# Designing a nanobody against a RidA family protein

An arginine on a helix of the target offers a binder a positive charge, hydrogen bond donors and a flat surface to pack against. The target is a RidA family protein from Alphaproteobacteria, and the binder is a 114-residue nanobody. Every structure and binding effect here is computed, not measured.

Target: MVIPTDRAQAAYDQIHYAPARRAGDYLYISGVIAGPRAGEGRDAAAFKDQARRAFRTIEATLKAEGLTFADVTMINSFHVWNGPGFTGSREEQFATFSAAKDEFMPAPHPAWTAVGTTGLLAPDGVVEIQMIAYAPKRGGRR

Starting nanobody: QVQLVESGGGLVQVGGSLRLSCVVSGSNFRLANVGWYRQAPGKRREMVADIDIQFDTTYAGSVKGRFTISRDNAKKTSYLQMNNVKPEDTGVYYCRLHTKGTYWGQGTQVTVSS

Numbering runs sequentially along each chain, without an antibody scheme. The helical arginine is the target's Arg7, and a second, Arg37, sits in a loop. All changes are in the binder, and each mutant is compared with its parent, the best design so far.

## CDR2 and neighbouring CDR1

Gln54, in CDR2, makes a backbone hydrogen bond with the target's Arg7 and another hydrogen bond to its Tyr17. Is Gln54Leu expected to keep, gain or lose binding?

It is likely to lose binding. Leucine packs on Tyr17, but both bonds disappear, and a new contact between binder Thr58 and target Arg37 does not compensate. The position probably needs a polar side chain.

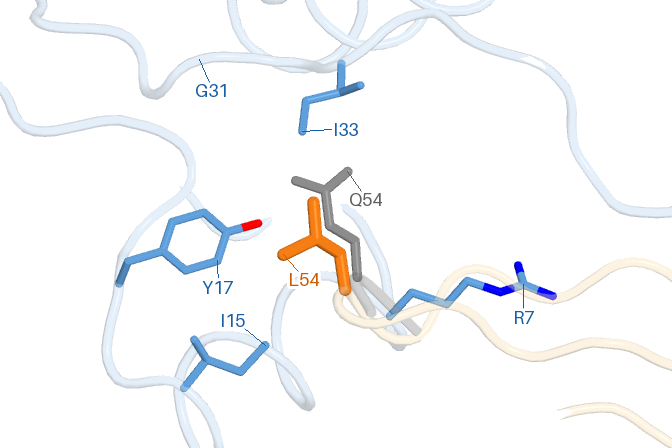
Gln54Leu near the target's Arg7, Ile15 and Tyr17, with the old side chain gray, the new one orange and target residues blue. Only one of the repeated predictions is pictured each time, with dashes for its possible hydrogen bonds; only those that persist from model to model count as bonds in the text.

Arg30, in CDR1, has no steady contact with the target. Does Arg30Leu improve or worsen predicted binding?

Neither; it looks neutral, and the parent stays. Leucine finds no lasting partner either, which may explain the indifference, although framework Arg71 loses its backbone hydrogen bond with the target's Gln14.

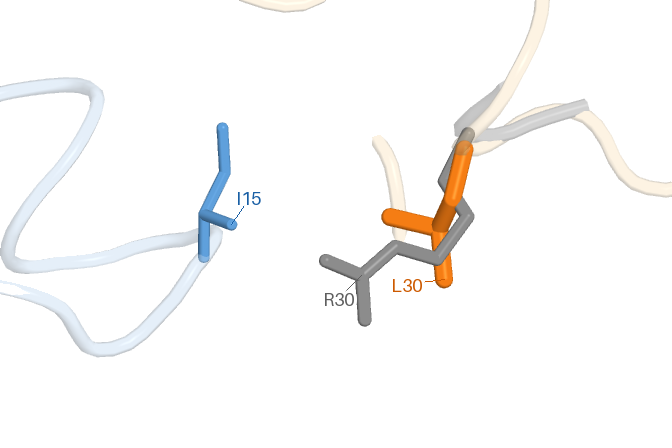
Arg30Leu beside the target's Ile15.

In CDR2, Asp50 rests on the target's Ala38, while Phe55 covers its helical Ala10, Ala11, Gln14 and Ile15. Does Asp50Tyr+Phe55Asn reduce predicted affinity?

Yes, it seems to fall sharply, and the mutant cannot be placed confidently on the target. Removing a ring from a largely nonpolar patch is a plausible cause, but the bulkier residue at 50 could also be responsible.

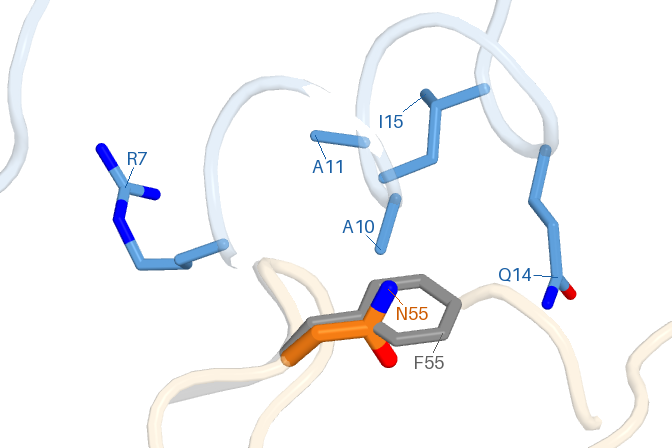
Phe55Asn, laid onto the parent's pose, with the target's Arg7, Ala10, Ala11, Gln14 and Ile15.

Ile53, in CDR2, packs against the target's loop residues Leu121 and Ala122, while binder Arg30 has no stable partner. What is the predicted outcome of Arg30Leu+Ile53Phe?

There is no meaningful shift. Phe53 keeps both contacts and reaches the target's Ile33, Leu30 stays unengaged, and binder Arg71 again loses its bond. There appears to be room for a ring at 53, but little reward.

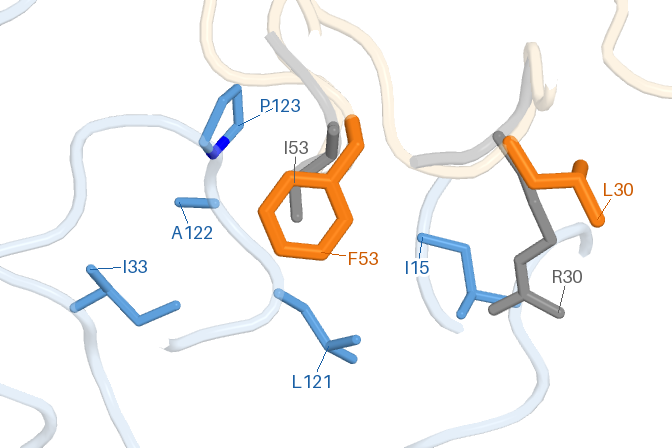
Arg30Leu+Ile53Phe with the target's Ile15, Ile33, Leu121, Ala122 and Pro123.

## Around the target's arginines

Asp56, in CDR2, packs on the target's Arg7 and Arg37 and forms salt bridges with both. What is the computed verdict on Asp56Tyr?

Favourable: predicted binding improves, and this mutant becomes the parent. Tyrosine packs on both arginines and hydrogen bonds to Arg7. Binder Phe55 now touches Arg7 too, and framework Met47 meets the target's Ala38. Aromatic rings can lie against arginine's flat, charged end, which may be worth more here than the salt bridges.

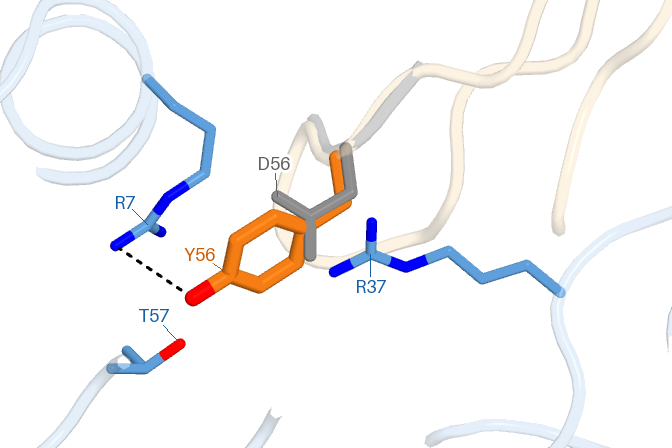
Asp56Tyr with the target's Arg7, Arg37 and Thr57.

Binder Ile53 still lies against the target's Leu121 and Ala122. With Ile53Leu, is predicted binding increased, decreased or unchanged?

It is essentially unchanged, so isoleucine stays. Leucine keeps the same partners, though binder Asn33 loses contact with the target's Pro123. This spot seems to accept several hydrophobic shapes.

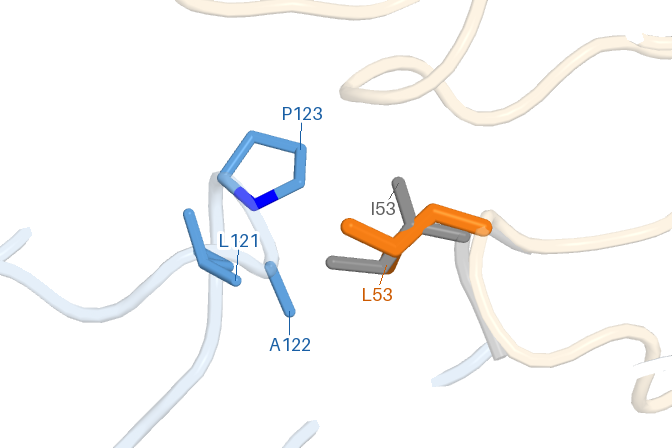
Ile53Leu with the target's Leu121, Ala122 and Pro123.

Binder Tyr56 lies against both target arginines and hydrogen bonds to Arg7. Should Tyr56Arg be expected to keep, gain or lose binding?

It is likely to lose a great deal. Arg56 still packs on both and bonds to the backbone of the target's Ile33, while binder Thr57 gains a backbone hydrogen bond with Arg37. However, the ring and its bond to Arg7 are gone, and a positive charge now sits near Arg37, where repulsion probably adds to the cost.

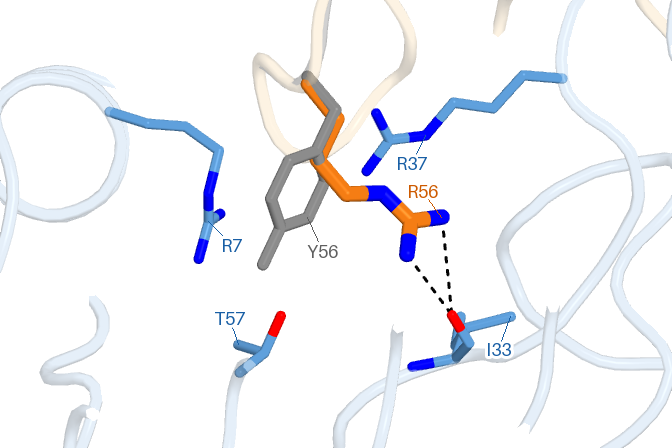
Tyr56Arg with the target's Arg7, Ile33, Arg37 and Thr57.

## The target's loops and helical face

Leu31, in CDR1, packs on the target's Leu121, and binder Asp50 on its Ala38. Is Leu31Phe+Asp50Pro modelled to improve or worsen binding?

It worsens predicted binding. Phe31 keeps the Leu121 contact, whereas Pro50 only grazes Ala38. Proline might disturb the local backbone, but neither change is tested alone, so the cause stays open.

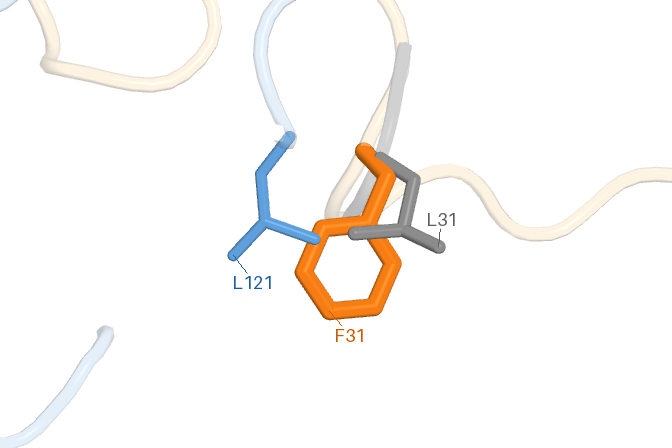
Leu31Phe beside the target's Leu121.

Binder Phe55 now spans the target's Arg7, Ala10, Ala11, Gln14 and Ile15. Does Phe55Glu lower predicted affinity?

Yes, it appears to drop steeply, and no reliable pose emerges. Despite the nearby arginine, a charged side chain is probably a poor replacement for a ring over alanines and isoleucine.

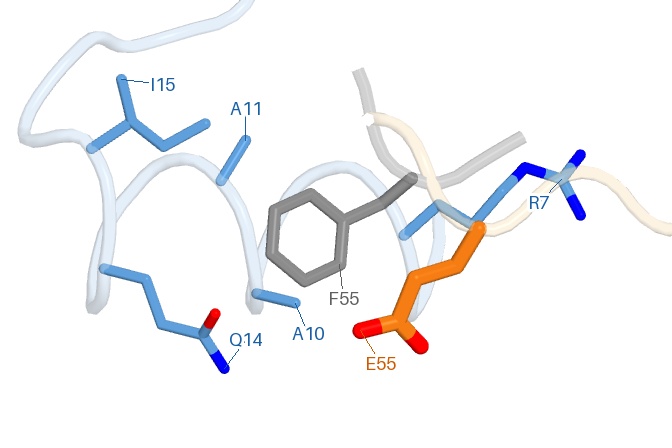
Phe55Glu with the target's Arg7, Ala10, Ala11, Gln14 and Ile15.

The parent retains Phe55 on that helical face, and Thr99, in CDR3, just brushes the target's Pro123. What binding outcome is predicted for Phe55Tyr+Thr99Ser?

An improvement, and both changes pass into the new parent. Tyr55 packs on the target's Arg7, Ala10 and Gln14, and Ser99 remains marginal. Binder Met47 leaves Ala38, and framework Arg71 and Asn73 lose their backbone bonds with Gln14. These contacts do not explain the gain, and neither change can be credited alone.

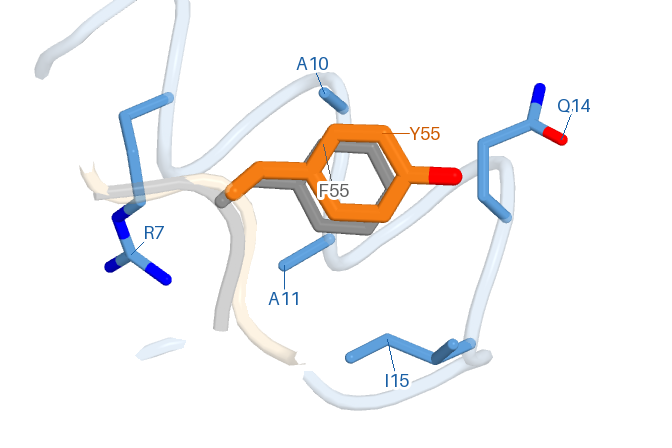
Phe55Tyr with the target's Arg7, Ala10, Ala11, Gln14 and Ile15.

His98, in CDR3, packs on the target's Pro123 and hydrogen bonds to its Asp124. What is the verdict on His98Tyr?

Unfavourable, with weaker predicted binding. Tyrosine packs on both residues and keeps a hydrogen bond to Asp124, so the contacts show no obvious defect. The smaller histidine may simply fit this loop better.

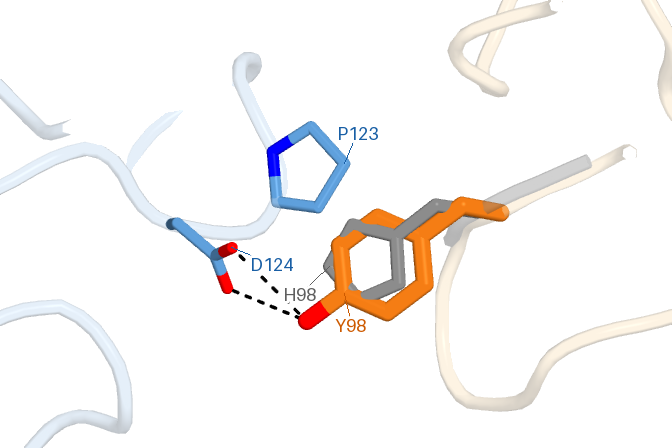
His98Tyr with the target's Pro123 and Asp124.

## CDR2 at Arg7, Arg37 and Tyr17 of the target

In the current parent, Tyr56 still packs on both target arginines and bonds to Arg7. Does Tyr56Glu leave predicted binding increased, decreased or unchanged?

It is greatly decreased. Glutamate forms salt bridges with both arginines but packs only on Arg7, and binder Gln54 and Tyr55 lose their contacts with Arg7. The ring at 56 may help hold that arginine where its neighbours can reach it.

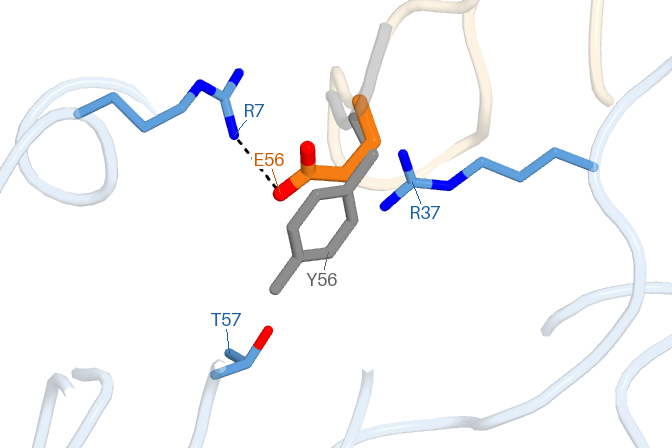
Tyr56Glu with the target's Arg7, Arg37 and Thr57.

Tyr56Asp exchanges the same ring, with its two arginine contacts, for the starting residue. Is this mutant expected to keep, gain or lose binding?

It is likely to lose heavily. Aspartate makes only a salt bridge to the target's Arg37, and binder Tyr55 loses Arg7. Again, opposite charge seems a poor substitute for aromatic packing.

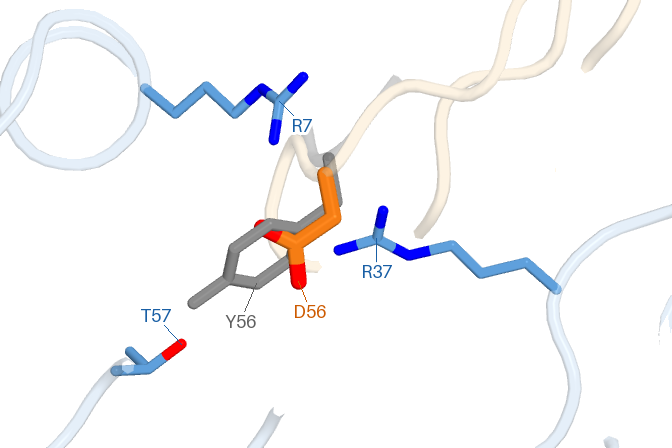
Tyr56Asp with the target's Arg7, Arg37 and Thr57.

Tyr56Arg replaces the tyrosine against the target's arginines, this time alongside binder Tyr55 and Ser99. Does it improve or worsen predicted binding?

It worsens it severely, leaving no trustworthy pose. Losing the ring while adding positive charge to a positive site is again the likely reason.

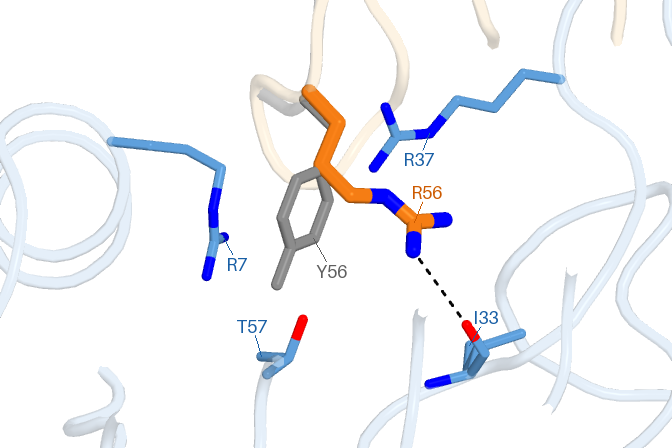
Tyr56Arg with the target's Arg7, Ile33, Arg37 and Thr57.

Tyr56Val puts a small, uncharged side chain where tyrosine meets the target's Arg7 and Arg37. Does it reduce predicted affinity?

Yes, apparently by a wide margin, and the binder's placement becomes uncertain. Valine has neither tyrosine's reach nor its hydroxyl, suggesting that hydrophobicity alone is insufficient.

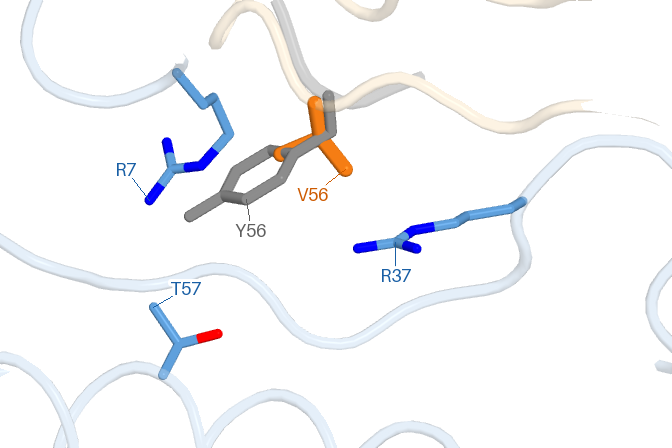
Tyr56Val with the target's Arg7, Arg37 and Thr57.

Binder Gln54 retains its backbone hydrogen bond with the target's Arg7 and its bond to Tyr17. What is the predicted outcome of Gln54Glu?

An improvement, and the change is kept. Glutamate preserves both bonds, and binder Arg30 now packs on the target's Ile15. A carboxylate may accept Tyr17's hydrogen bond more strongly and suit the positive surroundings, although no salt bridge appears.

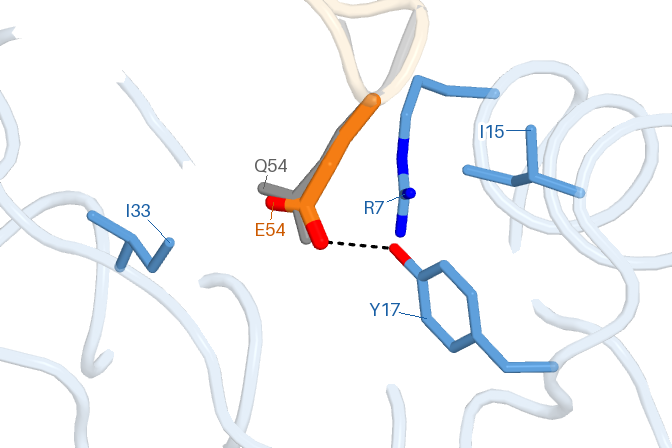
Gln54Glu with the target's Arg7, Ile15, Tyr17 and Ile33.

## What this target wants

The best design carries Gln54Glu+Phe55Tyr+Asp56Tyr+Thr99Ser. It has a confidently modelled interface and is predicted to bind far better than the starting nanobody.

Its sequence: QVQLVESGGGLVQVGGSLRLSCVVSGSNFRLANVGWYRQAPGKRREMVADIDIEYYTTYAGSVKGRFTISRDNAKKTSYLQMNNVKPEDTGVYYCRLHSKGTYWGQGTQVTVSS

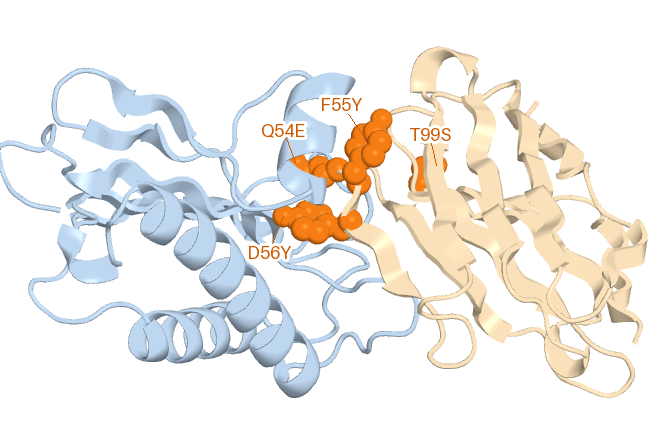
The whole final complex, with the target pale blue, the binder pale orange and side chains that differ from the start as orange spheres.

The predictions favour an interface centred on binder positions 54 to 56, all of which contact the target's Arg7. They prefer a hydrogen bond acceptor at 54 for the target's Tyr17, with glutamate best among those tried. At 55 they favour an aromatic ring over the helical face, and at 56 tyrosine against both arginines.

Around this core, binder Leu31 and a hydrophobic residue at 53 cover the target's Leu121, while His98 meets its Pro123 and Asp124. Binder positions 30 and 53 tolerate the changes tried without gaining from them.

The predictions argue against leucine at 54, glutamate at 55, tyrosine at 98, and charged or small side chains at 56. The pairs Asp50Tyr+Phe55Asn and Leu31Phe+Asp50Pro are also disfavoured. Where the binder lies against this target's arginines, the models prefer a hydrogen bonding aromatic ring to a salt bridge.